User: The target is the ATP-dependent DNA helicase RecQ from Staphylococcus.

Target sequence: MILQLKKLLSNEVEVFTTPFKQKATEKVFINTVEGVDRVLFSQLVEVRKKLSDKLTIAPVSIFSDYTLEEFAKRKPASKQDMINIDGVGSYKLKHYCPAFLETIQNYKAKV

Starting minibinder sequence: SEERERRLERFKREGYKLFDRFTDQVKELLENNGDFENAKGEIDRLFEKFYREMLEAYEKFRRQ

This is the structural model for those sequences.
């Protein structure tokens, strides 16, 4: 009982009470609890960068970090799954999503 | 405070959602219209909607 409480409080306390580490750890811990896969997210950021370079447009005009986090969290398997994510509309689904779907599928096959 | 930080994060996420939706709508409009002059008025309307939605999100953040 007490050991389990210490483990739980230790995780919560580390997130909130360590001054410098607390802010960075708190954000990372909250994102992990929300289910964002940060390894996949980093790969999706690279896909966005490659697309932005190829198309000569700003990365944010492809997808914001919010949408990439949703991709890393929900790991959509199809265009039908992707259109249900806020921020994905008809244009971006047609022109941008295929590259992200391929990356997600390859990532899921390796884990 | 923790509550203020959570409200700021919600505001940022709402802003990103609105921006992604706005950019998708503009790009779709331009793709479906071959003539920018015909789309110009609708682009202005989409921008006004986006701007108003951002103000509403900011007001929620500021009040709470």
């Amino acid at each position: 009982m007490i050991l389990q409480l210490k483990k739980l409080l230790s995780n919560e306390v580390e997130v909130f009470t360590t001054p410098f580490k607390q802010k960075a750890t708190e954000k990372v811990f909250i994102n992990t609890v929300e289910g964002v896969d940060r390894v996949l997210f980093s790969q999706l950021v690279e896909v966005r960068k490659k697309l932005s370079d190829k198309l000569t447009i700003a990365p944010v005009s492809i997808f914001s970090d919010y949408t990439l986090e949703e991709f890393a969290k929900r790991k959509p398997a199809s265009k039908q799954d992707m259109i249900n994510i806020d921020g994905v509309g008809s244009y971006k689904l047609k022109h941008y999503c295929p590259a992200f779907l391929e990356t997600i599928q390859n990532y899921k096959a390796k884990v | 405070s923790e509550e203020r930080e959570r409200r700021l994060e919600r505001f940022k996420r709402e802003g990103y959602k609105l921006f992604d939706r706005f950019t998708d709508q503009v790009k779709e409009l331009l793709e479906n219209n071959g003539d920018f002059e015909n789309a110009k008025g609708e682009i202005d309307r989409l921008f006004e909607k986006f701007y108003r939605e951002m103000l509403e999100a900011y007001e929620k953040f500021r009040r709470q």

Advisor: All structures and outcomes here are computed predictions, not laboratory measurements.

User: With the starting binder as the reference, is binding lost with arginine in place of its Glu9 and tyrosine in place of its Lys17?

Advisor: Yes, predicted binding declines sharply, and the mutant has no reliable pose. In the reference, Glu9 makes no steady contact, while Lys17 lies against the target's Tyr66 and Asp86. A rigid ring may fit there poorly, but either mutation could be responsible.

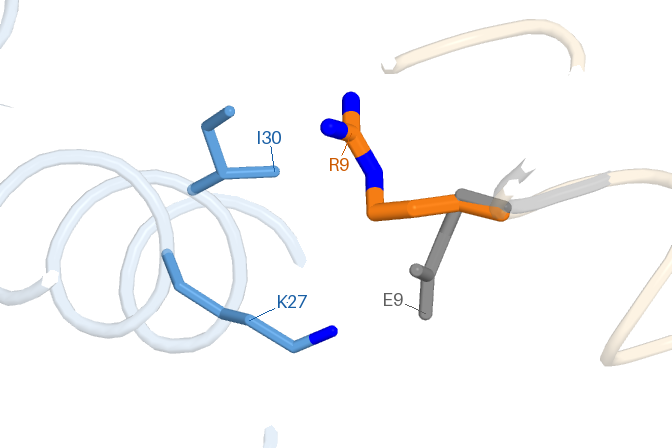
Arginine in place of Glu9, overlaid on the reference pose near target Lys27 and Ile30, with the old side chain gray, the new orange and target residues blue. Dashes in these pictures mark polar contacts in a single prediction; some don't hold up in repeat predictions, and the text doesn't count them.

User: What's the binding verdict on glutamate in place of Asp20 and asparagine in place of Glu28?

Advisor: Unfavorable: much weaker predicted binding, with no dependable placement. Asp20 hydrogen-bonds to the target's Ser64 and Thr67 and forms a salt bridge with its Lys92, whereas Glu28 only grazes target Ser90 and Tyr91. Both mutations are chemically mild, and the contacts don't explain so large a drop.

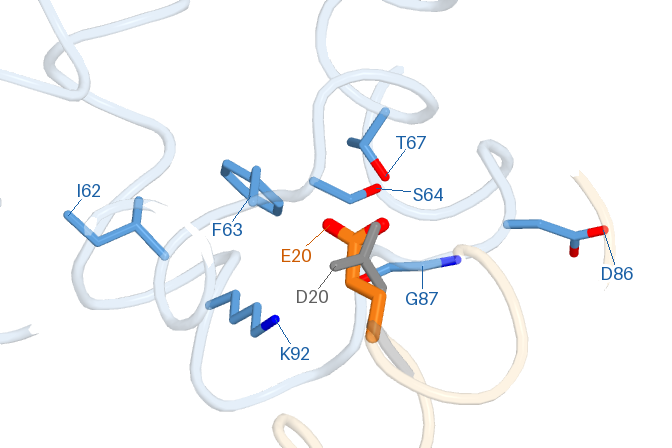
Glutamate in place of Asp20, overlaid near target Ser64, Thr67 and Lys92.

User: What happens to binding if we go with threonine in place of Tyr16 and isoleucine in place of Asp24?

Advisor: It is predicted to get far weaker, leaving the pose uncertain. Tyr16 rests on the target's Ser64 and Tyr66, and Asp24 hydrogen-bonds to the target backbone at Gly89, Ser90 and Lys92. Threonine offers less surface and isoleucine's side chain cannot hydrogen-bond, so both plausibly hurt.

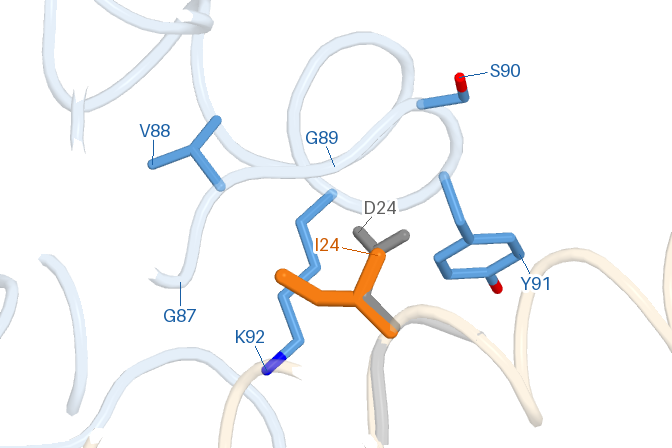
Isoleucine in place of Asp24, overlaid near target Gly89, Ser90 and Lys92.

User: Is binding lost with lysine in place of Glu5, methionine in place of Lys17, serine in place of Asp20 and phenylalanine in place of Glu31?

Advisor: Yes, modelled binding falls steeply and no clear pose emerges. Glu31 pairs with the target's Lys94 and hydrogen-bonds to its His95. Removing that carboxylate along with Asp20's may cost too much, though the individual effects can't be separated.

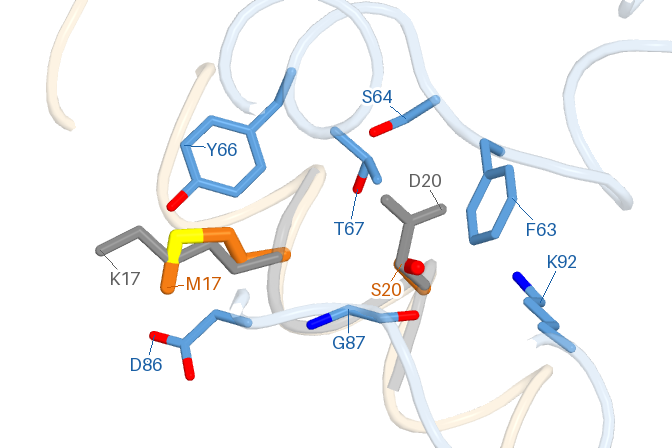
Serine in place of Asp20 and methionine in place of Lys17, overlaid near target Ser64, Tyr66 and Asp86.

User: What's the verdict on lysine in place of Glu9 and isoleucine in place of Lys27?

Advisor: Unfavorable: far weaker computed binding, without a trustworthy pose. The binder's Lys27 touches target Tyr91 and hydrogen-bonds to Tyr96 and the Ser61 backbone. Branched isoleucine may suit that space badly, or the charge reversal at position 9 may be to blame.

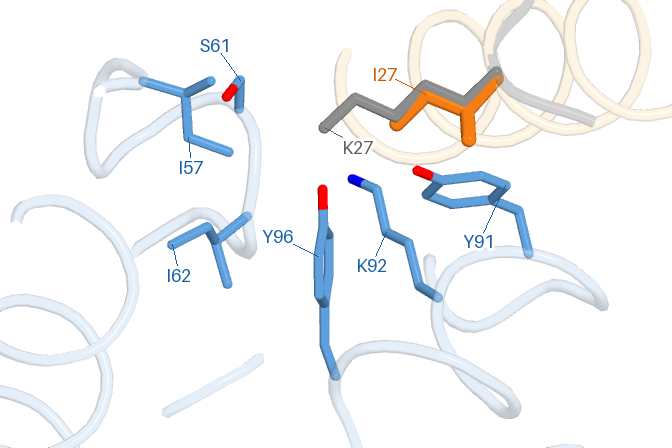
Isoleucine in place of Lys27, overlaid near target Ser61, Tyr91 and Tyr96.

User: What happens with isoleucine in place of both Arg13 and Glu31?

Advisor: Predicted binding gets much weaker, and the placement is unresolved. Arg13 lies on the target's Tyr66 and pairs with its Glu69. With Glu31 also replaced, salt bridges become impossible at both ends of the binding helix, a likely cause.

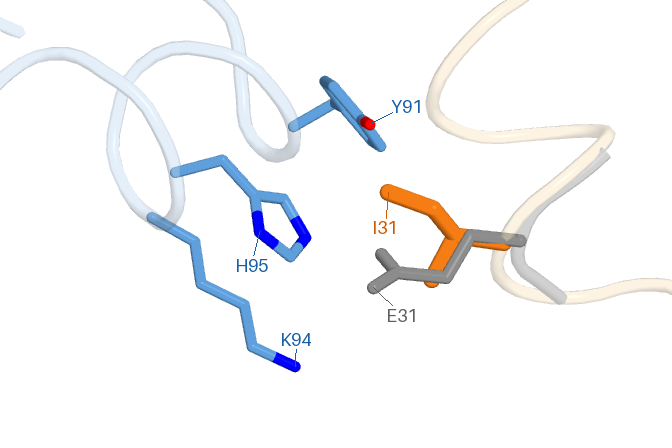
Isoleucine in place of Glu31, overlaid near target Tyr91, Lys94 and His95.

User: Is binding lost with glutamate in place of Arg13, arginine in place of Lys17, aspartate in place of Glu28 and tryptophan in place of Glu31?

Advisor: Yes, it is expected to decline heavily, with no convincing pose. Glutamate at 13 would face the like-charged target Glu69, and tryptophan cannot form a salt bridge with target Lys94. Either might outweigh the gentler swaps.

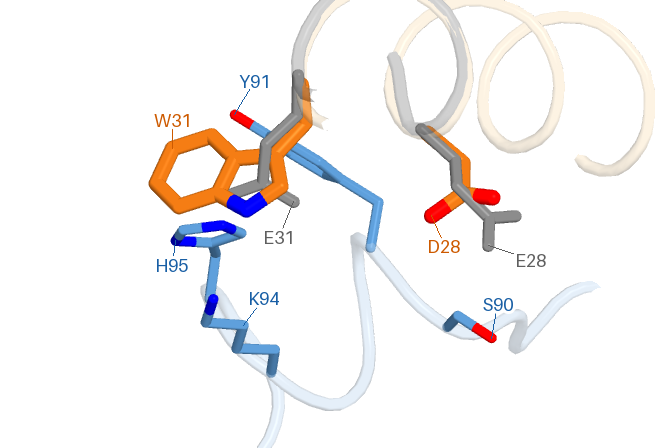
Tryptophan in place of Glu31 and aspartate in place of Glu28, overlaid near target Tyr91, Lys94 and His95.

User: What's the verdict on arginine in place of Lys17, tyrosine in place of Phe19, leucine in place of Asp20 and alanine in place of Arg21?

Advisor: Unfavorable: much weaker predicted binding and no settled pose. Phe19 contacts the target's Val60, and Arg21 only brushes its Asp86 and Gly87. My main suspect is leucine, which puts hydrocarbon where Asp20 satisfies polar target groups.

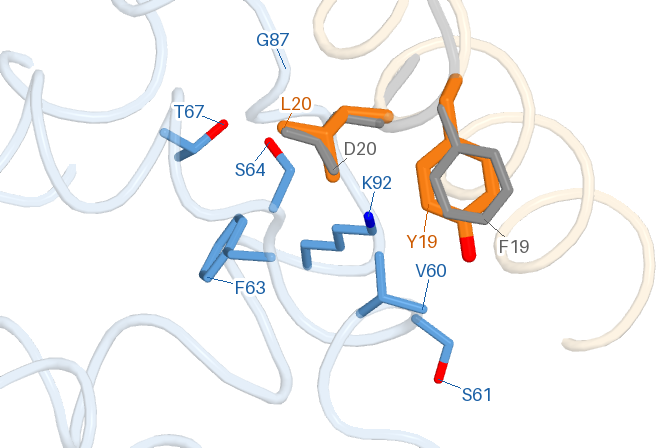
Leucine in place of Asp20 and tyrosine in place of Phe19, overlaid near target Val60, Ser64 and Thr67.

User: What happens if we go with glutamate in place of Asp20 and glycine in place of Lys27?

Advisor: Predicted binding improves, and this mutant becomes the reference. Glu20 keeps the hydrogen bonds to target Ser64 and Thr67 but not the Lys92 salt bridge. Gly27 gives up lysine's hydrogen bonds and hardly reaches target Tyr91. The binder shifts: its Glu9 now packs against and hydrogen-bonds to target Tyr66, its Tyr16 reaches Val60, and its Glu31 leaves Tyr91.

Since Glu20 fares badly in the earlier mutant that retains Lys27, glycine may make room for a placement that suits the longer acid.

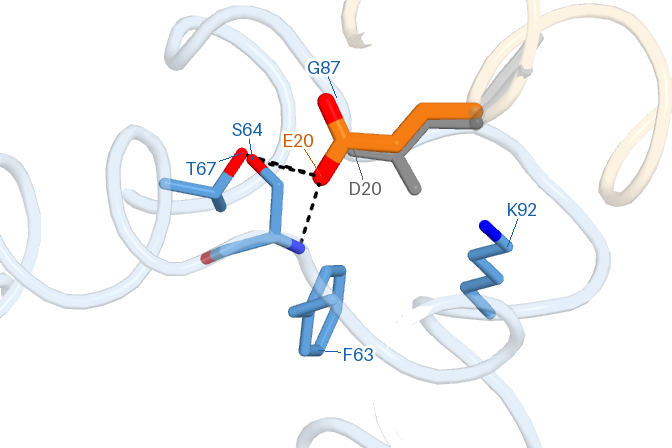
Glutamate in place of Asp20, with the old binder overlaid on the new pose, near target Ser64, Thr67 and Lys92.

User: Is binding lost with isoleucine in place of Lys12, threonine in place of Glu20, valine in place of Phe47 and tryptophan in place of Phe50?

Advisor: Yes, computed binding drops greatly and the pose is indeterminate. Lys12 just skims target Tyr66. Threonine is probably too short to reproduce Glu20's hydrogen bonds. The phenylalanines, on the binder's second helix, make no steady target contact, but replacing them could disturb its fold.

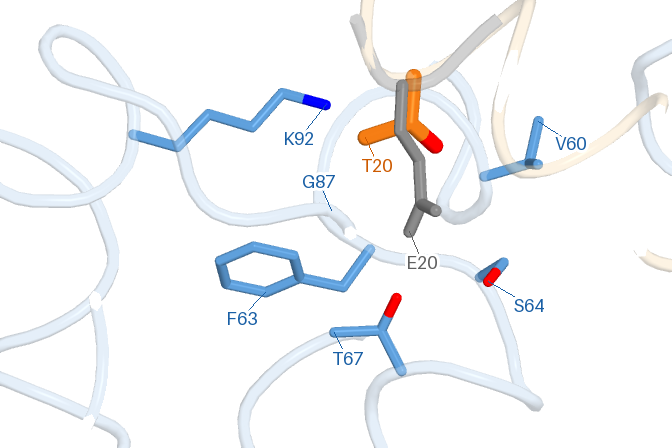
Threonine in place of Glu20, overlaid near target Ser64, Thr67 and Lys92.

User: What's the verdict on leucine in place of Lys17 and asparagine in place of Glu28?

Advisor: Favorable: stronger predicted binding, making this the new reference. Leu17 still sits against target Asp86, though without the salt bridge lysine makes in the previous reference. Where Glu28 barely reaches, Asn28 hydrogen-bonds to target Ser90 and the Tyr91 backbone and packs against Tyr91. The pose shifts, with Glu31 regaining Tyr91 and Asp24 losing its hydrogen bond to the target's Gly89 backbone.

The amide's new bonds may explain the gain. Glu20 and Asn28 fare poorly together in the starting background, so context seems to matter.

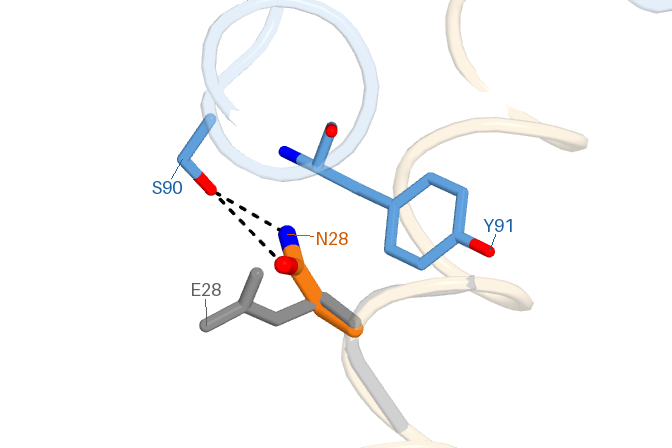
Asparagine in place of Glu28, beside target Ser90 and Tyr91.

User: What happens with lysine in place of Asn32 and glutamine in place of Glu53?

Advisor: Nothing really; predicted binding is roughly unchanged, and the reference stays. Neither position touches the target steadily, before or after. Glu31 slips off target Tyr91 at no evident cost.

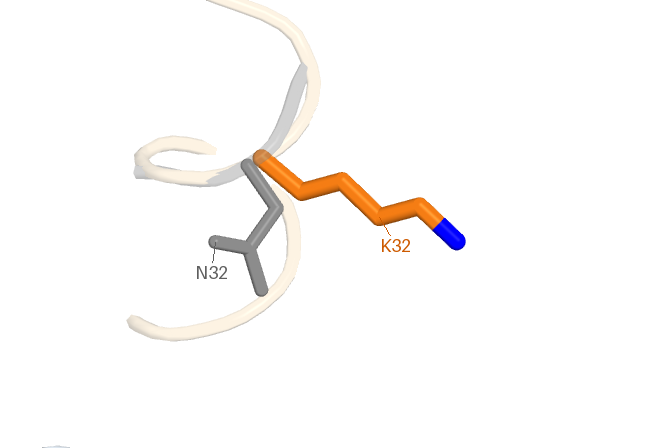
Lysine in place of Asn32, with the old binder overlaid on the new pose and no target residue close enough to draw.

User: Is binding lost with leucine in place of Phe19, glutamine in place of Asp24, alanine in place of Gly27 and threonine in place of Glu31?

Advisor: Yes, modelled binding declines severely, with no credible pose. Asp24 now hydrogen-bonds to the target backbone from Ser90 to Lys92, where longer, neutral glutamine may fit poorly. Phe19's ring and Glu31's charge also go, and alanine adds bulk near target Tyr91, so the cause stays open.

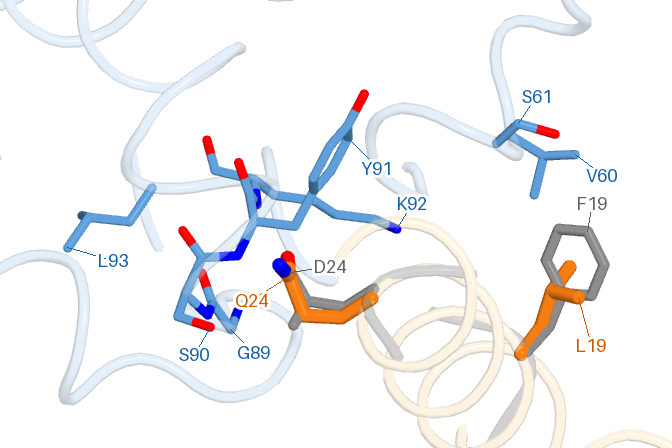
Glutamine in place of Asp24 and leucine in place of Phe19, overlaid near target Val60, Ser90 and Lys92.

User: What's the verdict on asparagine in place of Phe19 and isoleucine in place of Glu31?

Advisor: Unfavorable: far weaker expected binding, and the placement is unreliable. Polar asparagine is probably a poor partner for target Val60, and isoleucine cannot replace glutamate's bonds to target Lys94 and His95.

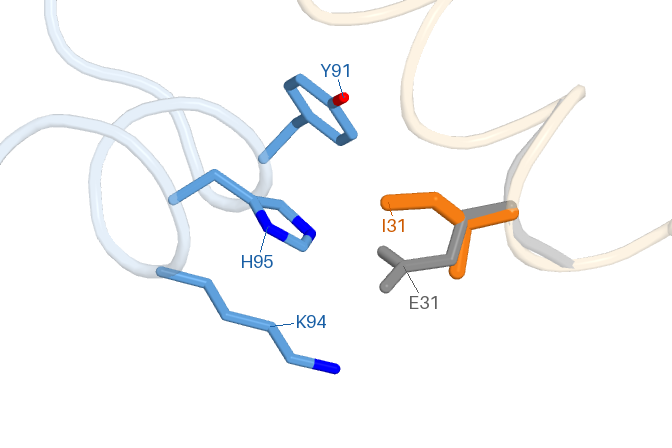
Isoleucine in place of Glu31, overlaid near target Tyr91, Lys94 and His95.

User: What happens if we go with aspartate in place of Glu20 and serine in place of Glu31?

Advisor: Predicted binding gets much weaker. Asp20 keeps the hydrogen bonds and restores the salt bridge to target Lys92, but stops packing against Phe63 and Ser64. Asp24 regains its bond to target Gly89. Ser31 loses the bonds to target Lys94 and His95 and only grazes Tyr91 and His95. That loss is a likely cause, though the shorter acid at 20 may contribute.

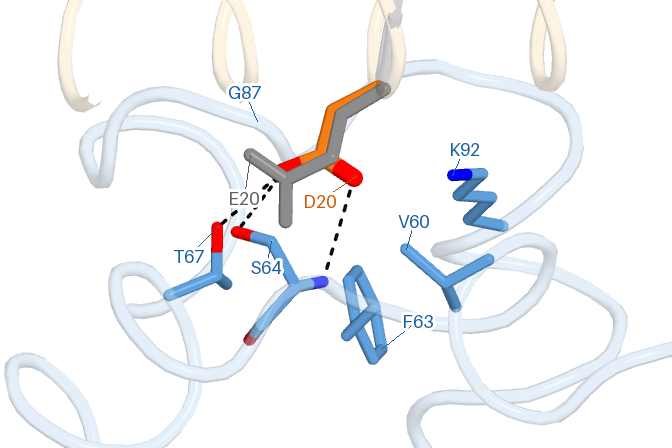
Aspartate in place of Glu20, with the old binder overlaid on the new pose, near target Phe63, Ser64 and Lys92.

User: Is binding lost with serine in place of Tyr16 and glutamine in place of Asn28?

Advisor: Yes, predicted binding declines. Tyr16 spans target Val60, Ser64 and Tyr66, while serine reaches only Tyr66. Gln28 still lies against target Tyr91 but lacks asparagine's hydrogen bonds. The pose shifts and Asp24 recovers its bond to target Gly89, apparently not enough to compensate.

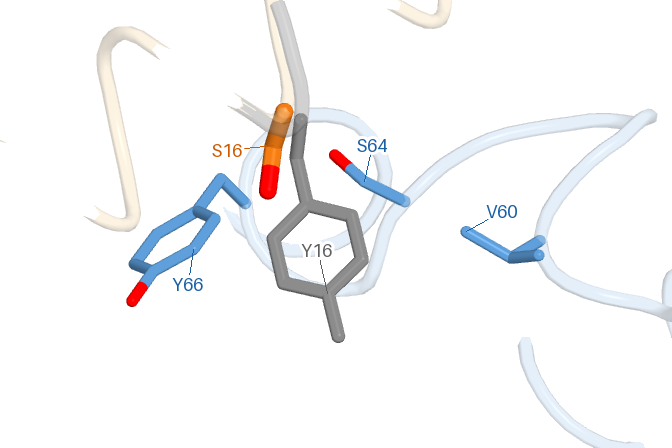
Serine in place of Tyr16, beside target Val60, Ser64 and Tyr66.

User: What's the verdict on asparagine in place of both Arg13 and Glu31?

Advisor: Unfavorable: much weaker computed binding, with no well-defined pose. In this reference, Arg13 pairs with target Glu70 and Glu31 with target Lys94. Asparagine fares no better here than isoleucine does in the starting background, suggesting that polarity cannot substitute for charge and reach.

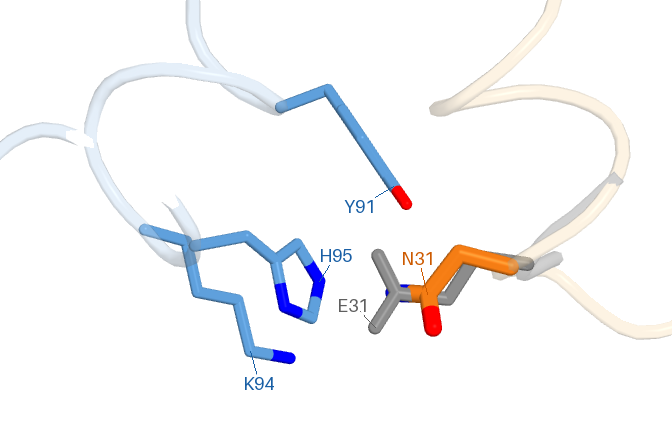
Asparagine in place of Glu31, overlaid near target Tyr91, Lys94 and His95.

User: What happens with arginine in place of Lys40, alanine in place of Asp44, alanine in place of Leu46 and arginine in place of Glu48?

Advisor: Predicted binding improves, and this mutant becomes the reference. These positions lie on the second helix and make no steady target contact before or after. The pose shifts, but the contacts don't explain the gain. Altered helix packing or overall charge might.

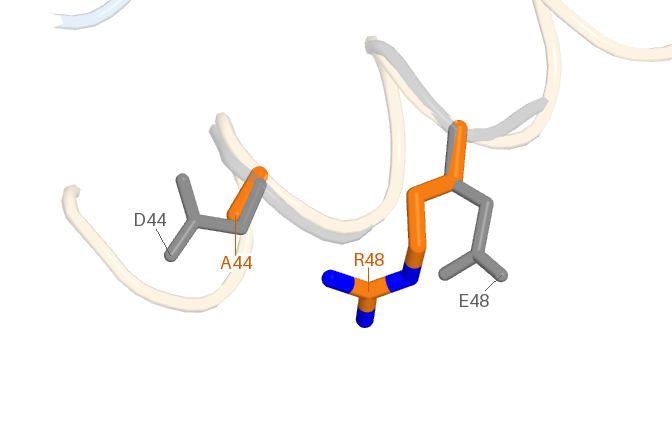
Alanine in place of Asp44 and arginine in place of Glu48, with the old binder overlaid on the new pose and no target residue close enough to draw.

User: Which design is best overall?

Advisor: That last mutant, with a confidently modelled interface and predicted binding far stronger than the starting design's. It carries Leu17, Glu20, Gly27, Asn28, Arg40, Ala44, Ala46 and Arg48.

Its sequence is: SEERERRLERFKREGYLLFERFTDQVGNLLENNGDFENARGEIARAFRKFYREMLEAYEKFRRQ

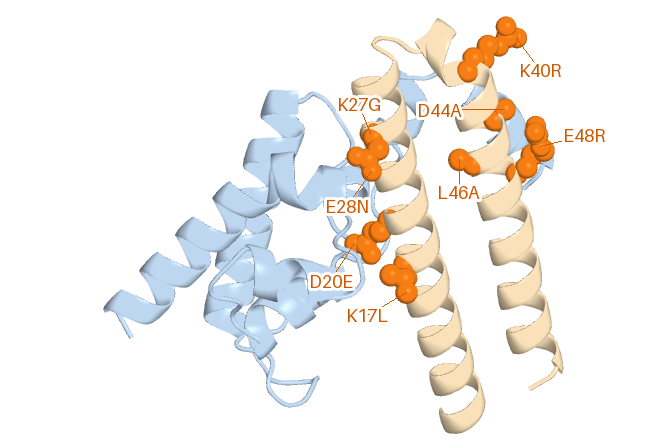
The whole final complex, with the target pale blue, the binder pale orange and side chains that differ from the start as orange spheres.

User: What does this target want from a binder?

Advisor: The predictions favor a helix with acids at its center: Glu20 hydrogen-bonding to target Ser64 and Thr67, and Asp24 to the backbone from Ser90 to Lys92. Beside them, Thr23 bonds to target Lys92, and a short amide at 28 bonds to Ser90, with glycine at 27 perhaps leaving room.

At one end, they favor Arg13 against target Tyr66 and Glu69, with Glu9 also on Tyr66. At the other, they favor Glu31 against target Lys94 and His95. Aromatic rings at 16 and 19 cover target Val60, and leucine at 17 rests on Asp86. The second helix contributes only Tyr51, against target Met1, yet changes there can matter.

The predictions disfavor removing the charges at 13, 20, 24 or 31 and shrinking the rings at 16 or 19. Every mutant combines several mutations, so these preferences are inferences, and a swap that fares badly in one background may be part of a gain in another.